# Mapping a Helical Binder onto a Hydrophobic Helical Surface

## The covered surface

The surface in question is mostly greasy: a broad patch of leucine, isoleucine, valine, alanine and aromatic side chains on the target's helices, with a few charged residues along one side. The target is ESX-1 secretion-associated protein from Micrococcales, and the sequence used may be a single domain of it. The binder is an 89-residue minibinder that covers the patch mainly with its second and third helices. Structures and outcomes alike were computed by a prediction model; no experiment has tested them.

Target sequence: MSYASYEAALRDLSADAVAWDDLAEAFSAVNTILEGCGLARREMDGVGHMVGAEGNYNSALRTFSDLAAAAPATFTTIAQKLRDTKRTYENADGYAQWMLDQG

Starting binder sequence: MSELEKKLKEKLEKAKDDPETRKIVEELEQEVENYILLKALLEALKQAIKYSEANPGSPEAKAFRELWGELAKRIEEMEKRFEKILEED

Predicted starting complex, target first:
């Protein structure tokens, strides 16, 4: 393990945190589009109405929407944990701590 | 569940009972849960894209395709890290 590898790991933690925040924003945008379309609401209101290709589409979108609803908060939490880890390594003795964590 | 996911869960279960690795296990456990969530989201998005082809110019169809790129890239990066972790074991 080298000091150059430590510095690269710190940059990787920052890039990873940004990537998770970007995913959170992308999922938030998609959730907003789906709410505007009313697909999840129609599925709740329109039970027993349509069968076939339209039903498959609405079912697929509802499954995605349910999973995606929690994603932004989850991804933001992950990004925060990565930033906290980076801050821990940037403190005094951070290089020694990083070396121990690499195992 | 993929073979990679199965191996990761097996590694986590063995390591949970080892107090010397508990901190590493907690971090890896969260990473595995994140990965499983992303894989489920990717599969659901694949189905949404499949049926959005009837309206390819729609805002949701475009958004799904862009999200697919970001999500697939992130999953691939995580899989590479997980494969390295499993190899080192």
């Amino acid at each position: 393990m080298s000091y150059a590898s430590y510095e690269a790991a710190l940059r990787d933690l920052s890039a990873d945190a940004v990537a998770w925040d970007d995913l959170a924003e992308a999922f938030s945008a998609v959730n907003t589009i789906l709410e505007g379309c009313g697909l999840a609401r129609r599925e709740m209101d329109g039970v027993g109405h349509m069968v076939g290709a339209e039903g498959n589409y609405n079912s697929a979108l509802r499954t995605f929407s349910d999973l995606a609803a929690a994603a932004p908060a989850t991804f933001t939490t992950i990004a925060q944990k990565l930033r906290d880890t980076k801050r821990t390594y940037e403190n005094a003795d951070g290089y020694a701590q990083w070396m121990l964590d690499q195992g | 569940m993929s073979e990679l996911e199965k191996k990761l869960k097996e590694k986590l279960e063995k390591a949970k009972d080892d107090p010397e690795t508990r901190k590493i296990v907690e971090e890896l456990e969260q990473e595995v849960e994140n990965y499983i969530l992303l894989k489920a989201l990717l599969e659901a998005l694949k189905q949404a894209i499949k049926y959005s082809e009837a309206n390819p110019g729609s805002p949701e169809a475009k958004a799904f395709r862009e999200l697919w790129g970001e999500l697939a890239k992130r999953i691939e990066e995580m899989e590479k890290r997980f494969e390295k972790i499993l190899e080192e074991d």

In the starting model, binder helix 2 laid Leu38, Leu41, Ala44 and Leu45 along target residues Trp20, Phe27, Phe64, Leu67 and Phe75. Binder helix 3 set Phe64 and Leu67 against target Val30, Leu34 and Phe64, among others. Toward the charged side, binder Arg74 and Arg81 both paired with target Asp16. Each round edited the best design so far, the parent.

## The start of helix 3, near Ile33

Round 1 put glutamate in place of Pro59, at the start of binder helix 3. The edit is predicted to diminish binding, and the parent stayed. Pro59 had only grazed target Ile33, and with glutamate there the model no longer settled on a reliable placement for the binder. A likely reason is that a negative charge gains nothing beside a greasy isoleucine.

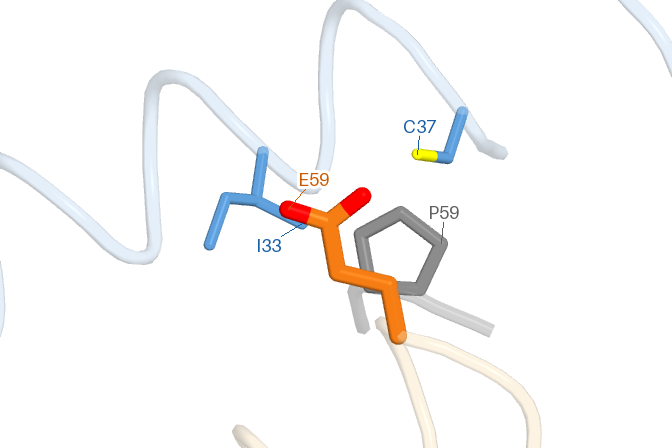
Close-up of glutamate in place of Pro59 near target Ile33 and Cys37, with the old side chain gray, the new one orange and the target's residues blue. Throughout, dashed lines are the polar contacts of just the one model drawn; the text counts only contacts that most of the models share.

Round 2 made four edits along helix 3: glutamine in place of Glu60, tyrosine in place of Phe64, serine in place of Leu67 and valine in place of Arg74. The result was a poorer predicted binder, so the parent was kept. Phe64 had packed against target Val30, Leu34, Leu61 and Phe64, Leu67 against Ala26, Phe27, Val30 and Phe64, and Arg74 had paired with Asp16. The variant had no dependable pose from which to read new contacts. Added polarity in the greasy core and a lost positive charge may both have hurt, but the round cannot divide the blame.

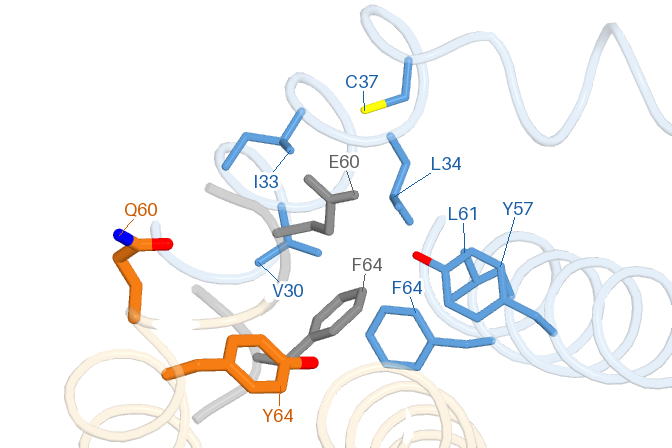
Close-up of tyrosine in place of Phe64 and glutamine in place of Glu60, laid onto the earlier design's pose, with target Val30, Ile33, Leu34, Cys37, Tyr57, Leu61 and Phe64.

## Helix 2 across Phe64, Leu67 and Phe75

Round 3 combined valine in place of Leu41, glutamate in place of Ala44, asparagine in place of Leu45 and aspartate in place of Ala63. By the model, this variant is less likely to bind, and the parent carried on. Leu41 had packed on target Phe27, Leu67 and Phe75; Ala44 and Leu45 had both lain on Phe64, and Ala63 on Ile33. The new placement was too uncertain to interpret. Three of the edits brought polar or charged groups to hydrophobic neighbors, a plausible cause of the drop, though none was tested alone.

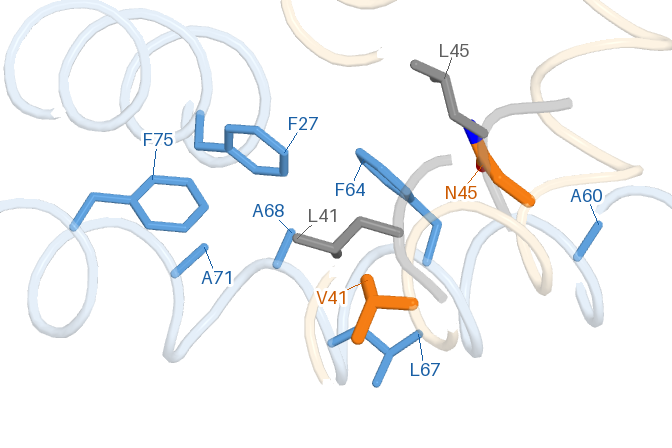
Close-up of valine in place of Leu41 and asparagine in place of Leu45, laid onto the earlier design's pose, with target Phe27, Ala60, Phe64, Leu67, Ala68, Ala71 and Phe75.

Round 4 placed phenylalanine at helix 2 in place of Leu37. Computed binding goes up, and this design became the parent. The leucine had only brushed target Thr74 and Phe75, whereas the phenylalanine packed on Leu67, Ala70, Ala71 and Thr74. The larger aromatic ring probably covers more of this shallow, alanine-lined surface. The pose also shifted, and the pairing of binder Arg81 with Asp16 was lost, so the gain was not free of cost.

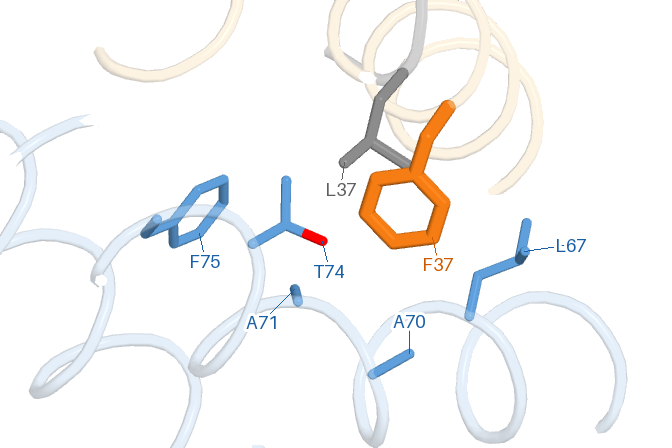
Close-up of phenylalanine in place of Leu37, with target Leu67, Ala70, Ala71, Thr74 and Phe75.

Round 5 changed proline for Asn34, tryptophan for Phe37, tyrosine for Leu41 and methionine for Phe64. This combination is computed to be strongly unfavorable, and the parent held its place. In the parent, Asn34 lay on target Thr74 and Ile78, Phe37 on its newly covered patch, Leu41 on a pocket that included Phe27 and Leu67, and Phe64 on Leu34, Leu61 and Phe64. The model found no trustworthy arrangement for the variant. Proline tends to disrupt the middle of a helix, which may have contributed, but the other three edits remain equally untested on their own.

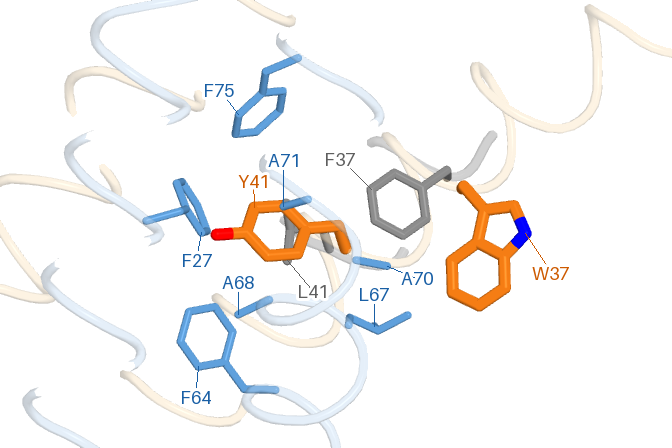
Close-up of tyrosine in place of Leu41 and tryptophan in place of Phe37, laid onto the earlier design's pose, with target Phe27, Phe64, Leu67, Ala68, Ala70, Ala71 and Phe75.

## The Trp20 and Ile78 patch

Round 6 made one edit in helix 2, glycine in place of Asn34. It is predicted to boost binding by a large margin, and it became the parent. Asparagine had packed on target Thr74 and Ile78, while glycine merely grazed Trp20 and Ile78, so contacts at the site itself do not explain the gain. The pose shifted, bringing binder Thr21 and Ile24 onto target Tyr6, with Ile24 also reaching Leu10. Perhaps losing a polar side chain from a greasy patch let the binder settle differently.

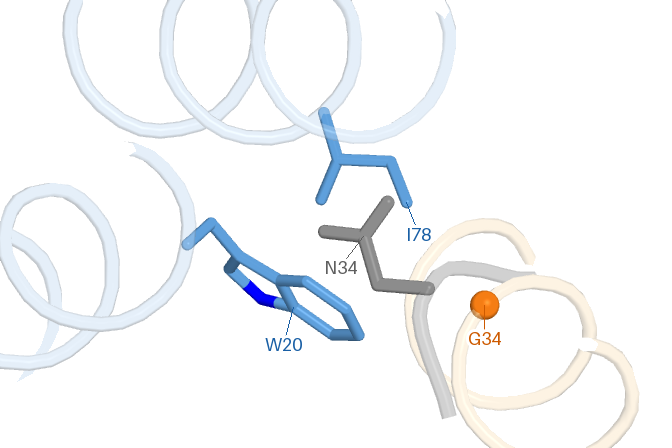
Close-up of glycine in place of Asn34, the old binder laid onto the new pose, with target Trp20 and Ile78.

## The loop near Tyr57

Round 7 put phenylalanine in place of Asn55, in the loop between binder helices 2 and 3. Computed binding was essentially unchanged, so the parent stayed. Asn55 had made no steady contact; phenylalanine packed on target Glu54 and Tyr57, and binder Ser52 joined it on Tyr57. Extra contact at this margin seems to count for little.

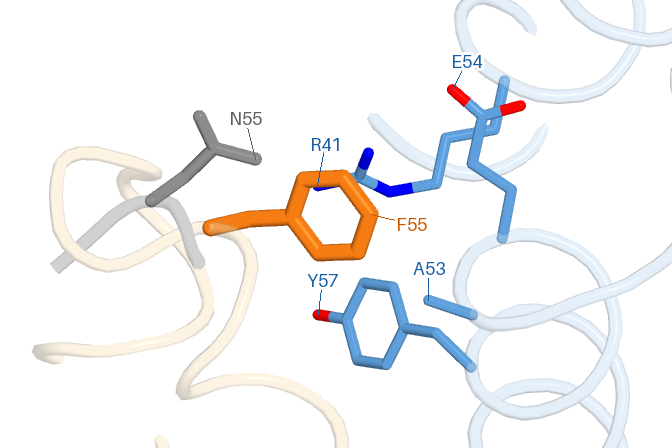
Close-up of phenylalanine in place of Asn55, with target Arg41, Ala53, Glu54 and Tyr57.

## The Tyr89 end

Round 8 reversed a charge in helix 2, with glutamate in place of Lys23. By the model it is neither more nor less likely to bind, and the parent remained. Lysine had packed on target Tyr89; glutamate packed on Thr88 instead and formed a hydrogen bond with it. One modest contact appears to have been traded for another.

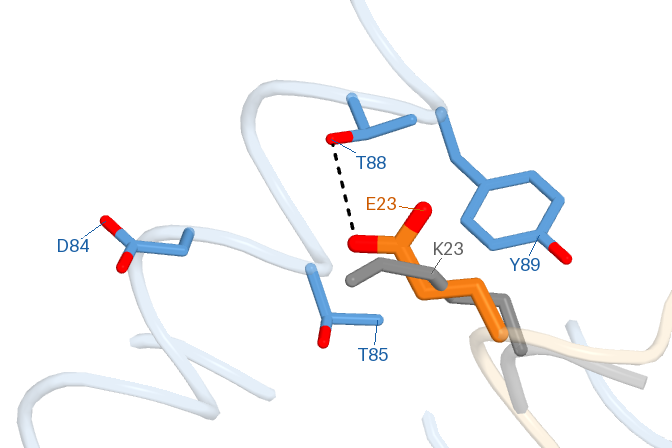
Close-up of glutamate in place of Lys23, with target Asp84, Thr85, Thr88 and Tyr89.

Round 9 repeated glutamate in place of Lys23 and added valine in place of Ile24, leucine in place of Phe64 and glutamine in place of Arg74. The set makes a much poorer predicted binder, and the parent was retained. Valine only grazed Tyr89 where isoleucine had also packed on target Tyr6 and Leu10. Leucine kept contact with target Phe64 alone, and glutamine lost the salt bridge to Asp16. Since the Lys23 edit alone had been neutral, the fall probably involves the others: smaller hydrophobic side chains and a missing charge, in unknown shares.

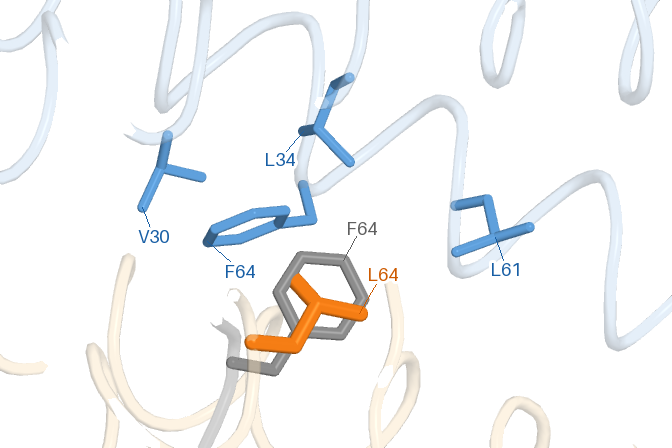
Close-up of leucine in place of Phe64, with target Val30, Leu34, Leu61 and Phe64.

## Asp16, Trp20 and Leu23

Round 10 brought histidine in place of Glu27, phenylalanine in place of Gly34, histidine in place of Arg74 and tryptophan in place of Met78. Together they are predicted to diminish binding severely, and the parent stood. The contacts were not uniformly poorer: Phe34 packed on target Trp20, Thr74 and Ile78, and Trp78 formed a hydrogen bond with Asp16. Yet His74 lost Arg74's salt bridge to Asp16, and His27 lost contact with Lys81. Weaker charge pairing may be part of the answer, but the contacts do not account for so large a fall.

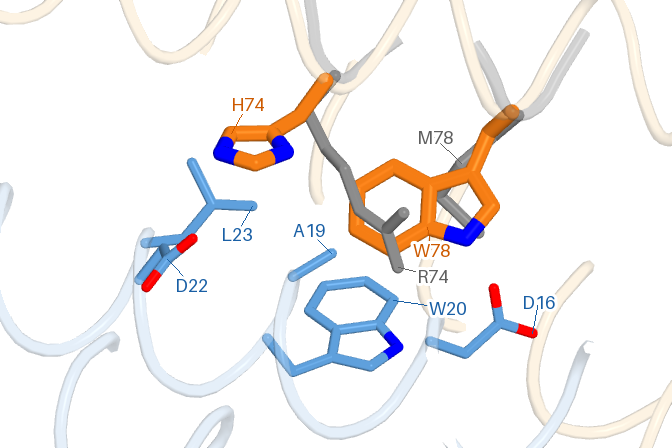
Close-up of histidine in place of Arg74 and tryptophan in place of Met78, with target Asp16, Ala19, Trp20, Asp22 and Leu23.

Round 11 joined alanine in place of Val25, tyrosine in place of Leu38, aspartate in place of Glu60 and lysine in place of Arg74. This group is computed to be unfavorable, leaving the parent as it was. Alanine gave up the contact with target Tyr6, tyrosine gave up Trp20 while gaining Phe27, and lysine showed no salt bridge to Asp16 despite its positive charge. Aspartate did gain a hydrogen bond to Tyr57. The losses of greasy contact and charge pairing plausibly outweighed that gain, though no single edit can be singled out.

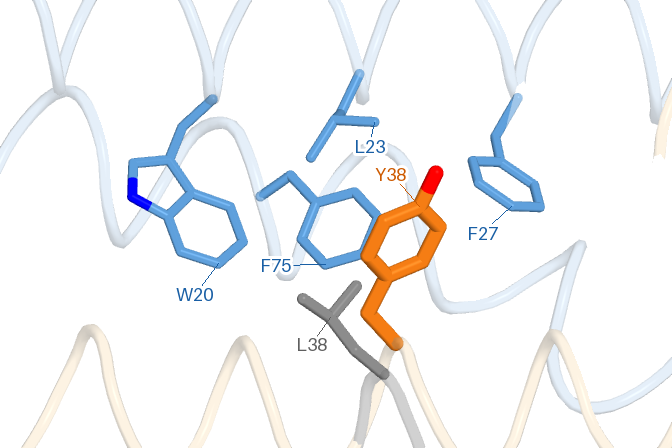
Close-up of tyrosine in place of Leu38, with target Trp20, Leu23, Phe27 and Phe75.

## Lys81, Leu82 and the Leu67 margin

Round 12 tested leucine in place of Glu27, in helix 2. Computed binding held level, and the parent was not replaced. Glutamate had packed on target Lys81 and Leu82; leucine kept both and added Leu13 and Thr85, while a hydrogen bond between binder Glu31 and Trp20 disappeared. The added greasy contact may simply have offset the lost polar ones.

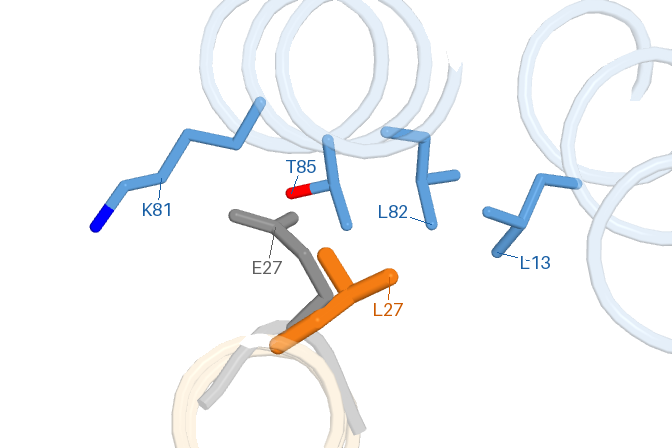
Close-up of leucine in place of Glu27, with target Leu13, Lys81, Leu82 and Thr85.

Round 13 set tryptophan in place of Ala40, also in helix 2. The model saw no real difference, so the parent continued. Both side chains only skimmed target Leu67, which suggests that the extra bulk found little surface to cover.

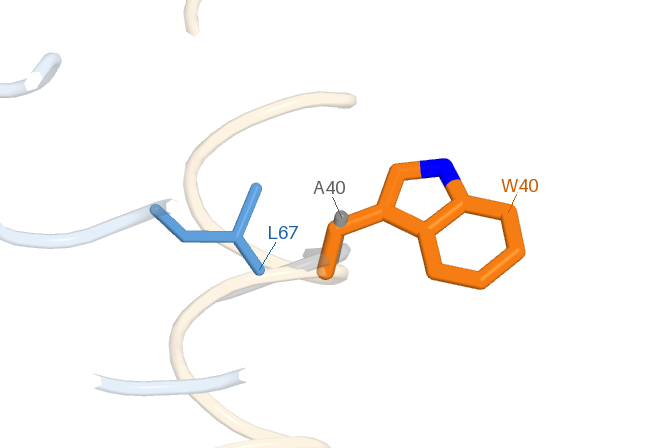
Close-up of tryptophan in place of Ala40, with target Leu67.

## From Lys81 to Leu34, Leu39 and Leu61

Round 14 combined glutamate in place of Asp17, valine in place of Thr21, leucine in place of Glu27 and methionine in place of Glu60. The variant is more likely to bind, by the model, and became the parent. Methionine packed on target Leu34, Leu39 and Leu61, where glutamate had only grazed its neighbors. Leu27 packed on Lys81, Leu82 and Thr85, and binder Gln30 gained a hydrogen bond to Lys81. Position 17 touched nothing before or after, and Val21 had less contact than Thr21. Leucine at 27 had been neutral alone, so the gain probably needed another edit; greasy methionine suits its leucine-rich site, but was not isolated.

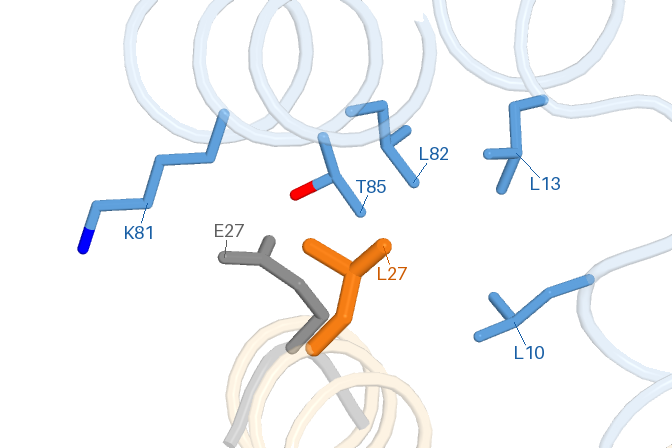
Close-up of leucine in place of Glu27, with target Leu10, Leu13, Lys81, Leu82 and Thr85.

## Trp20 again, and helix 1

Round 15 tried leucine in place of Met78, in helix 3. Predicted binding barely moved, and the parent was kept. Both side chains packed on target Trp20, and their similar size and greasiness probably make them interchangeable here.

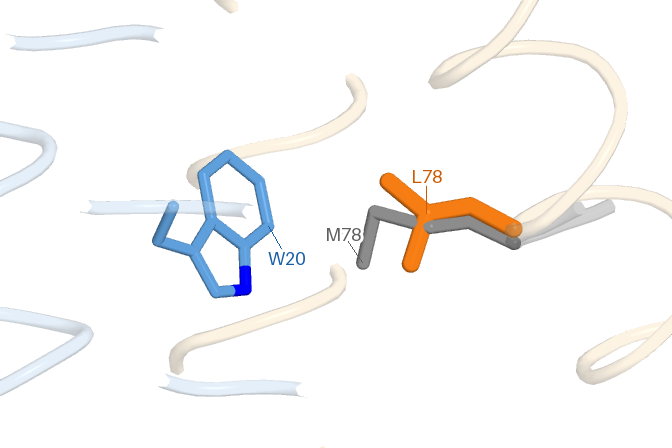
Close-up of leucine in place of Met78, with target Trp20.

Round 16 exchanged Leu12 in helix 1 for isoleucine. It was computed to be on a par with the parent, which therefore stayed. Neither side chain touched the target, so a swap between two such similar residues had little to alter directly. Small contact changes nearby, including Val21 on target Tyr6, made no visible difference.

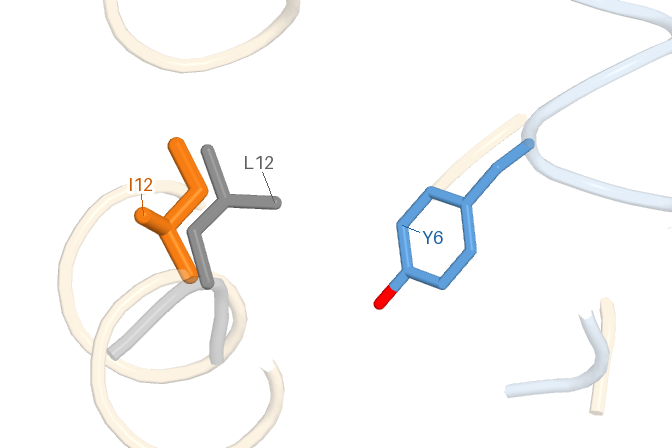
Close-up of isoleucine in place of Leu12, with target Tyr6.

## The assembled interface

The best design overall was the parent from round 14. It is a far better predicted binder than the starting design, and its modelled interface is confident.

Final binder sequence: MSELEKKLKEKLEKAKEDPEVRKIVELLEQEVEGYIFLKALLEALKQAIKYSEANPGSPMAKAFRELWGELAKRIEEMEKRFEKILEED

It carries phenylalanine at 37, glycine at 34, and the four edits of round 14. Binder Arg74 and Arg81 both pair with target Asp16, while Phe37 and Met60 cover greasy ground that the starting side chains had scarcely touched.

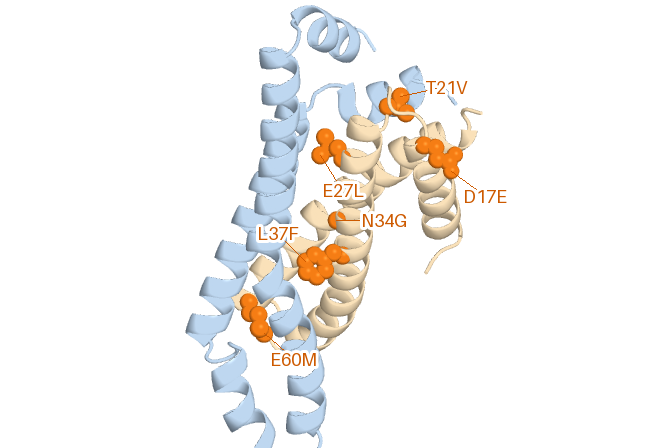
The whole final complex, with the target pale blue, the binder pale orange, and the side chains that differ from the start shown as orange spheres.

## What this target wants from a binder

The predictions favor a greasy core along binder helices 2 and 3. Position 37 is the clearest case: phenylalanine did better than leucine against Leu67, Ala70, Ala71 and Thr74. Leucines at 38, 41, 45 and 67, a small alanine at 44 and phenylalanine at 64 fit their hydrophobic surroundings. Replacements at these positions appeared only in losing groups, so their individual importance remains uncertain.

Position 34 favors glycine over asparagine; proline and phenylalanine there came only in losing combinations. Methionine at 60 looks promising beside Leu34, Leu39 and Leu61, though its share of the gain is unproven. At 78, methionine and leucine serve equally well.

Near Asp16, arginine at 74 is the prudent choice. Valine, glutamine, histidine and lysine all lost ground there, but always alongside other edits. What to avoid is charge or added polarity facing the greasy patch: glutamate at 59 did worse on its own, and similar changes at 44, 45 and 63 fell as a group. Positions 12, 23, 40 and 55 tolerated the single edits tried, so they offer freedom rather than an evident route to stronger predicted binding.